# Side-chain replacements in a minibinder for a putative glycolipid-binding protein

The starting design is a helical minibinder of 67 residues, and it has no reliably predicted position on its target, a putative glycolipid-binding domain-containing protein from the Telluria group. All structures and binding effects here come from computer prediction, not measurement.

Target sequence: MLRAYRWRSEDGAGLEHLSLHHRDEVIVADGVVIGDCGDGPFGCSYRICCDSGWRVRSLEVHAAGGESLVLTSDGSGRWRDGDGADQPQLTGCIDVDIAATPFTNTLPIRRLGSRLLGRTGIAVVYIPVPALAPSRLEQAYTPLPDGRYLYEGPIGAFEAVLELDADGLVLRYPALFARLDAP

Starting binder: GVSTPELEKALEDFVKGKMSKQDFHKLMYENFDEEELRKFMKILLFSKDLEEFAEKLKKFLEEREKR

This is the structural model for those sequences.
Amino acid sequence: MLRAYRWRSEDGAGLEHLSLHHRDEVIVADGVVIGDCGDGPFGCSYRICCDSGWRVRSLEVHAAGGESLVLTSDGSGRWRDGDGADQPQLTGCIDVDIAATPFTNTLPIRRLGSRLLGRTGIAVVYIPVPALAPSRLEQAYTPLPDGRYLYEGPIGAFEAVLELDADGLVLRYPALFARLDAP
Amino acid sequence: GVSTPELEKALEDFVKGKMSKQDFHKLMYENFDEEELRKFMKILLFSKDLEEFAEKLKKFLEEREKR
């Protein structure tokens, strides 16, 4: 099953197209993004491959005219770079958070599924764009009664109530992103 | 509305743990227009830690006052 999703940034500087493909035991997300995360305009592409449990197994991000990042994971918290070198600073992370896109908010929600019953803290591989220097950060998700989620972001000051569709893809990220062609 | 010195005091109190996250957010949301709120949210989301957040927000508040 192949589906397409698009977002605009609320500041008017950004746009994303995502192709999401479910095939057998693999979920593949291919995204193309333009935007500005506060460090100037960028363009980038990403590919995230997950196993059937929505655990990230590989990640590629390519900044137009800039850096590239390749990471792989065993799905249980061990990470390696594109040369196969261990990345112990990322140990324990399952999900990734690419700063340029709301798609990666879907990853922990789909992975946790019915286990996401109350406020749940997670560690993520945070990837700033366009710098692409990954680090481990703490986040939390809390399900709300009407199918929304309270997201507490990379520092303790950030929170937003995310509106998601039935597949766990963001419809509205207040002040930051809005889904195009949303129902 | 709330003055810039009051917003800077709230930031200081939040960093020191004297003001809750909820009260801090409420104060900021109530005092920023849409464009300012977008800039605030970007600073919040894209700062690597509380120190960087505090530095960037203070600079933003000072620039805001000069307008």

Each mutant is compared with its parent, the best design up to that point. Replacements are always in the binder.

## Lys21 to Tyr, Phe46 to Lys, Asp49 to Phe

These residues lie in helix 2, helix 3 and the following loop, respectively, with no assignable contacts. Computed binding goes down. The mutant's placement is also uncertain, so no contact explains the loss.

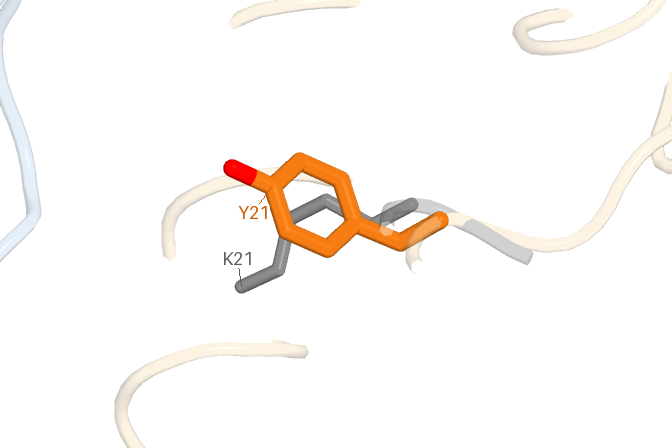
Lys21 to Tyr, with the old binder laid onto the new pose and no target residue near enough to draw; close-ups show old side chains in gray, new ones in orange and target residues in blue. Each close-up shows one of several predicted models, with close polar atoms joined by dashes; some don't hold up in repeat predictions, and the text doesn't count them.

## Lys42 to His, Leu44 to Ile, Leu45 to Ile

All three sit in helix 3, without known partners. With these replacements, computed binding falls. The pose stays unresolved, and their effects cannot be separated.

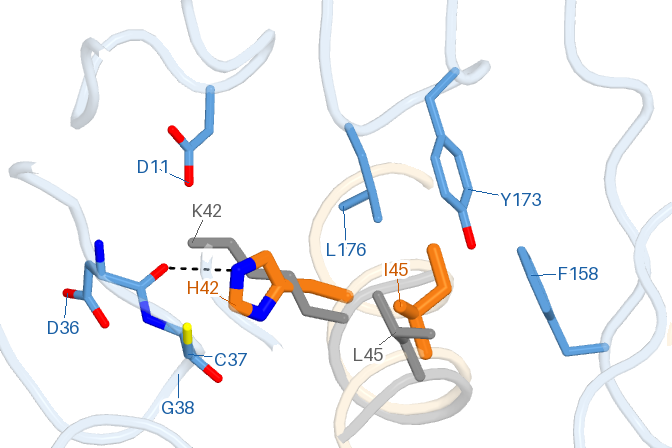
Lys42 to His and Leu45 to Ile, with target Asp11, Asp36, Phe158 and Leu176.

## Phe14 to Gly, Lys21 to Ala, Tyr29 to Arg

Phe14 is in helix 1 and the others in helix 2, none with established contacts. Computed binding is about the same, and the binder still finds no dependable site.

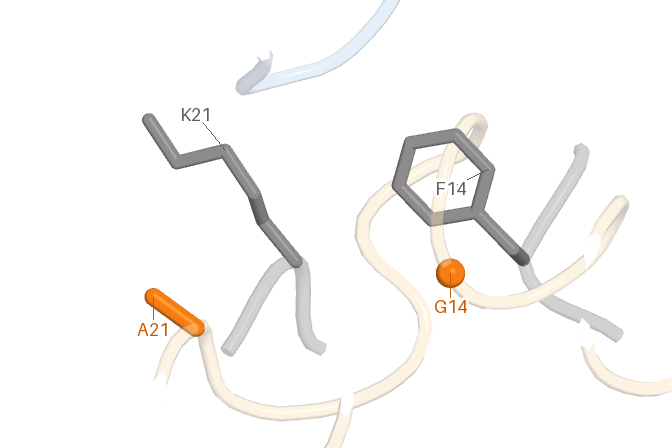
Lys21 to Ala and Phe14 to Gly, with the old binder laid onto the new pose and no target residue in range.

## Lys21 to Asn, Tyr29 to Arg, Phe46 to Met

These replacements span helices 2 and 3 of the unplaced parent. They leave computed binding essentially level and the pose uncertain.

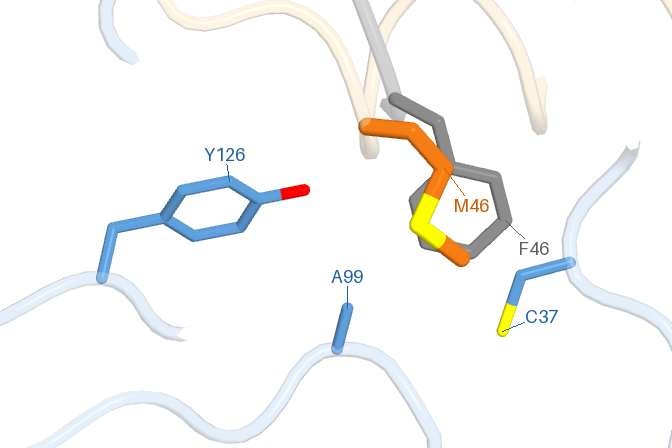
Phe46 to Met, with target Cys37, Ala99 and Tyr126.

## Phe14 to Tyr, Arg38 to Glu, Lys42 to Phe

Helix 1 gains a hydroxyl group and helix 3 loses two positive charges, at positions without defined partners. Computed binding drops. With no trustworthy pose, the cause is unclear, and the starting design remains the parent.

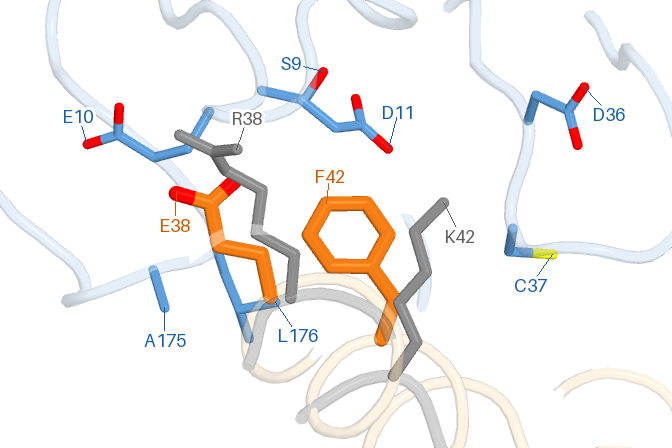
Lys42 to Phe and Arg38 to Glu, with target Glu10, Asp11, Asp36 and Ala175.

## Leu44 to Ala

This replacement shortens a helix 3 side chain whose contacts are undefined. Computed binding goes up, and the mutant becomes the parent. The binder now has a credible pose, with Ala44 resting against target Ala157 and Phe158. A methyl group probably lets the helix approach this target loop where leucine is too bulky.

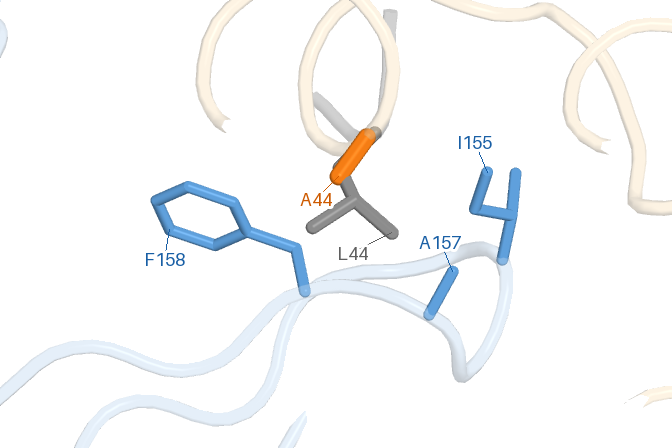
Leu44 to Ala, with target Ile155, Ala157 and Phe158.

## Ser47 to Gly

Ser47, in the loop after helix 3, grazes target Ile155. The replacement lowers computed binding. Gly47 brushes target Tyr126, Leu137, Pro154 and Ile155. Binder Lys56 gains a salt bridge to target Asp39, while binder Lys21 leaves target Glu159. Glycine may loosen the loop and let the binder shift.

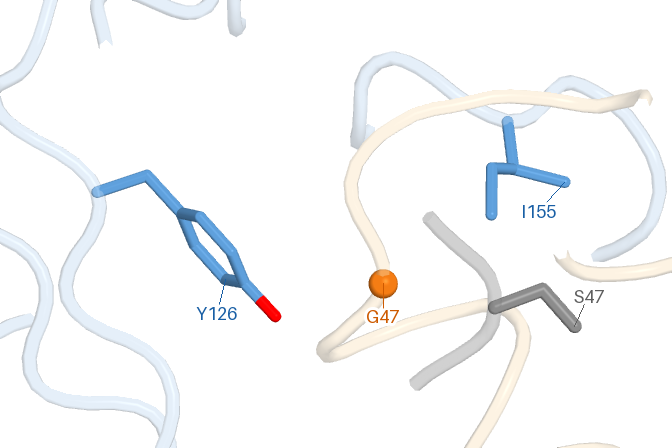
Ser47 to Gly, with target Tyr126 and Ile155.

## Leu50 to Phe

Leu50 in helix 4 lightly contacts target Ile155 and Ala157. Computed binding goes down. Phe50 lies more firmly against target Ile155, but binder Lys21 again loses target Glu159. The larger ring may improve local packing at the cost of the fit elsewhere.

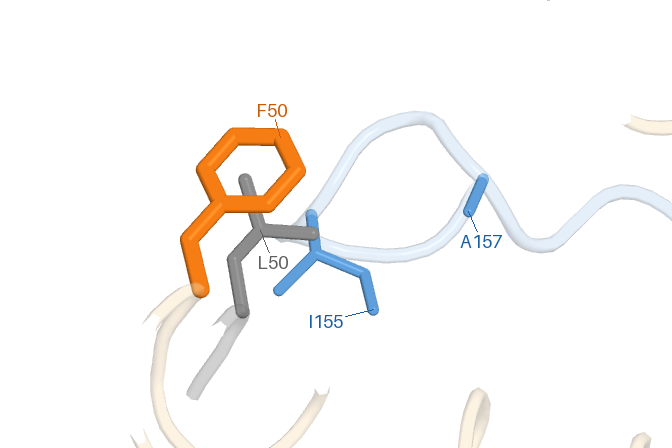
Leu50 to Phe, with target Ile155 and Ala157.

## Arg38 to Ile

Arg38 in helix 3 lies against target Glu10, Asp11 and Ala175, without a salt bridge to either acid. Computed binding rises sharply, and Ile38 is carried forward.

Isoleucine keeps the same neighbors. Elsewhere, binder Lys21 reaches target Ala157, binder Lys42 settles against target Asp11, and binder His25 hydrogen-bonds to the backbone of target Glu159. Despite the nearby acids, this position appears to need compact packing more than positive charge.

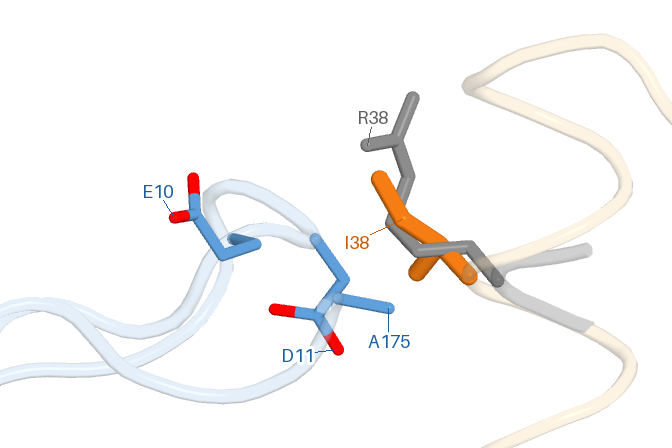
Arg38 to Ile, with target Glu10, Asp11 and Ala175.

## Lys42 to Met

Lys42 in helix 3 forms a salt bridge with target Asp11 and a hydrogen bond to the backbone of target Asp36. With methionine, computed binding declines.

Met42 touches target Asp11 and Leu176 but makes neither polar interaction, which probably accounts for the loss. Helix 2 also gives up packing on target Glu152, Phe158 and Glu159, and binder Lys21 comes near the like-charged target Arg119.

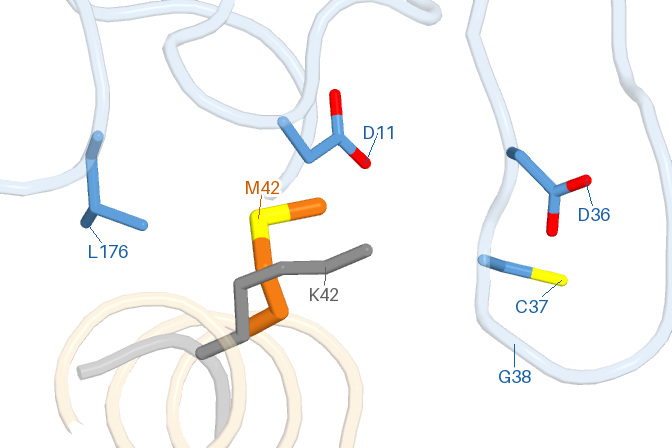
Lys42 to Met, with target Asp11, Asp36 and Leu176.

## Tyr29 to Arg, Ile38 to Leu, Leu45 to Met

Tyr29 in helix 2 skims target Pro174. In helix 3, Ile38 meets target Glu10, Asp11 and Ala175, and Leu45 meets target Phe158 and Leu176. Computed binding goes down steeply.

Arg29 has no lasting contact, Leu38 keeps the same partners, and Met45 adds target Tyr173. Binder Lys21 loses target Glu152 and Ala157, and binder His25 loses its hydrogen bond to target Glu159. Helix 2 seems less well seated, but no single replacement can be blamed.

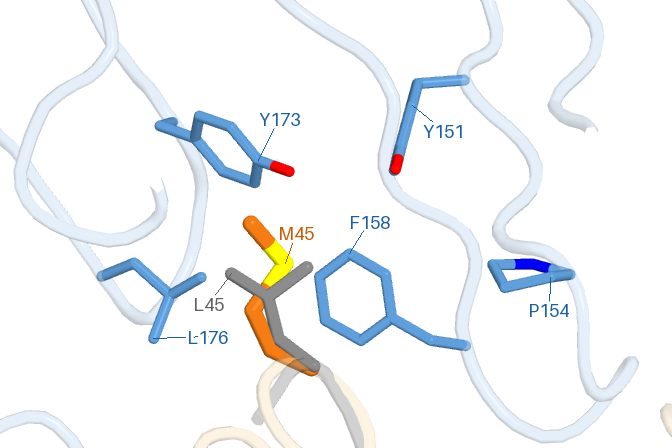
Leu45 to Met, with target Tyr151, Phe158, Tyr173 and Leu176.

## Ala44 to Gly

Ala44 sits against target Phe158. Removing its methyl group brings a large fall in computed binding. Gly44 only grazes target Ile155 and Phe158, and binder His25 loses both its packing on target Phe158 and its hydrogen bond to target Glu159. Glycine likely leaves a gap and destabilizes the helix. Together with the leucine result, this suggests a narrow size preference.

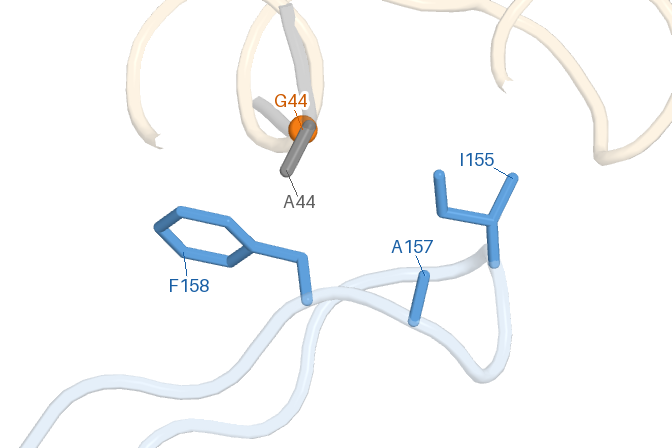
Ala44 to Gly, with target Ile155, Ala157 and Phe158.

## Glu34 to Lys

Glu34 in helix 3 makes no persistent contact with the target. Computed binding hardly moves, and the parent is retained. Lys34 likewise has no partner, which probably explains why the charge reversal is tolerated.

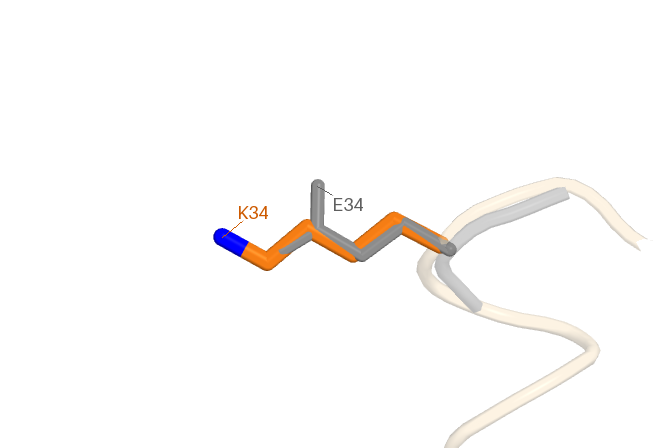
Glu34 to Lys, with no target residue close enough to draw.

## Lys21 to Arg, Leu45 to Arg, Phe46 to Tyr

Lys21 lies along target Ala157, Phe158 and Glu159 and forms a salt bridge with target Glu152. Leu45 contacts target Phe158 and Leu176, and Phe46 contacts target Cys37 and Ala99. Computed binding goes up, and all three replacements enter the parent.

Arg21 keeps its predecessor's contacts and adds a salt bridge to target Glu159 and a hydrogen bond to the backbone of target Gly156. Arg45 retains the nonpolar contacts while adding a salt bridge to target Asp97 and a hydrogen bond to target Tyr173. Tyr46 keeps the same neighbors, and binder His25 loses its hydrogen bond to target Glu159.

Arginine plausibly suits both sites because its stem packs while its tip reaches an acid. The gain, however, can only be credited to the three together.

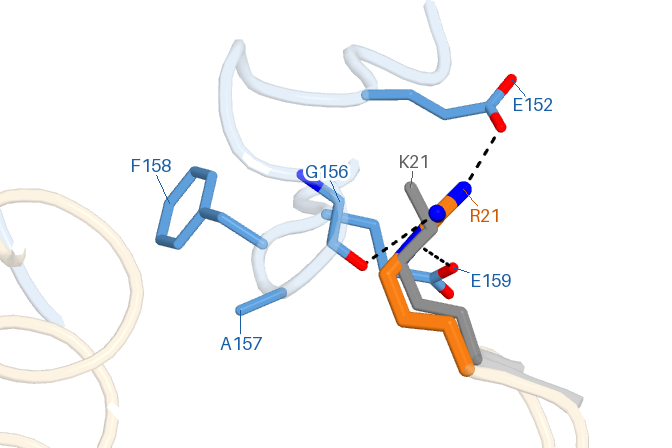
Lys21 to Arg, with target Glu152, Gly156, Ala157, Phe158 and Glu159.

## Met41 to Ile

Met41 in helix 3 nestles against target Phe158 and Ala175. The mutant's computed binding is far lower. Ile41 keeps both partners and adds target Leu176, so the contacts do not explain the result. A branched side chain may fit this space less well than flexible methionine.

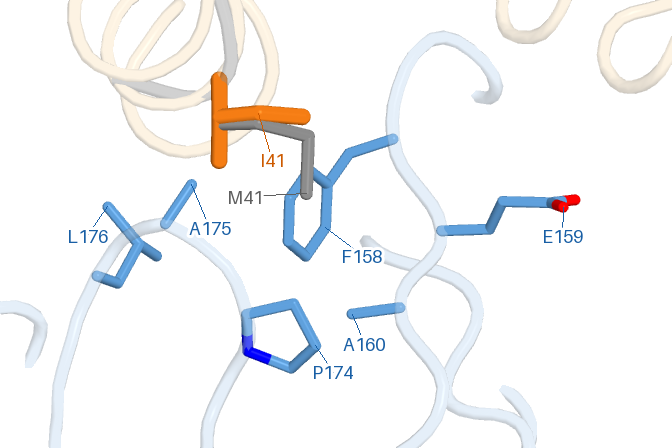
Met41 to Ile, with target Phe158, Ala175 and Leu176.

## Phe14 to Pro

Phe14 in helix 1 rests against target Ala157. Computed binding goes down heavily. Pro14 scarcely reaches that residue. Binder Arg21 gains hydrogen bonds to the target backbone but loses its packing on target Phe158 and its salt bridge to target Glu159. Proline probably distorts the helix as well as removing the ring. Glycine here made little difference in an earlier triple mutant, but that parent had no settled interface to lose.

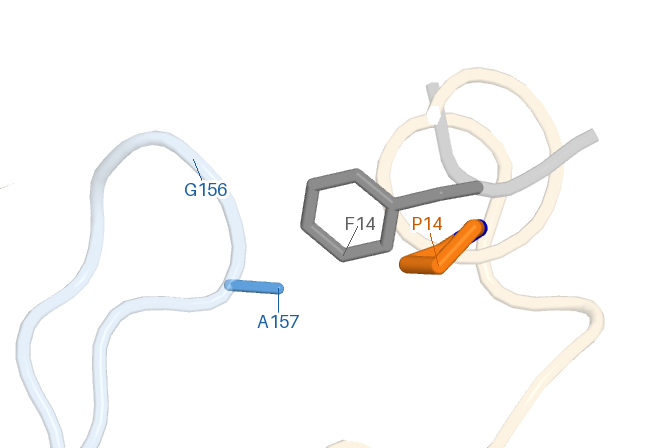
Phe14 to Pro, with target Gly156 and Ala157.

## The final design

The best design carries Leu44 to Ala, Arg38 to Ile, Lys21 to Arg, Leu45 to Arg and Phe46 to Tyr. Its computed binding is far above that of the starting design, and its interface is predicted with confidence.

Final binder: GVSTPELEKALEDFVKGKMSRQDFHKLMYENFDEEELIKFMKIARYSKDLEEFAEKLKKFLEEREKR

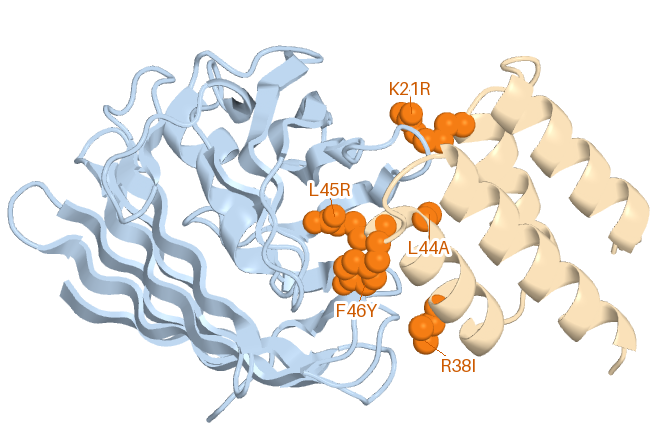
The final complex, with the target in pale blue, the binder in pale orange and side chains that differ from the start as orange spheres.

## What the target wants from a binder

The predictions favor a close nonpolar fit around target Ala157 and Phe158. Binder Phe14, Leu50 and Phe53 surround the alanine, Met41 meets the phenylalanine, and Ala44 touches both. Binder His25 also contacts target Phe158 and hydrogen-bonds to the backbone of target Ala157. Position 44 does best with alanine, position 41 with unbranched methionine, and position 38, against target Glu10, Asp11 and Ala175, with compact isoleucine.

Around this core, the predictions favor long, positive side chains that reach the target's acids: binder Arg21 to Glu152 and Glu159, Lys42 to Asp11, and Arg45 to Asp97. Binder Tyr46 covers target Cys37 and Ala99. The arginines and this tyrosine are supported only as a group.

The predictions disfavor leucine or glycine at binder position 44, glycine at 47, proline at 14, isoleucine at 41, phenylalanine at 50 and loss of the charge at 42. Added contacts alone are a poor guide, since several mutants gain one while losing predicted binding overall.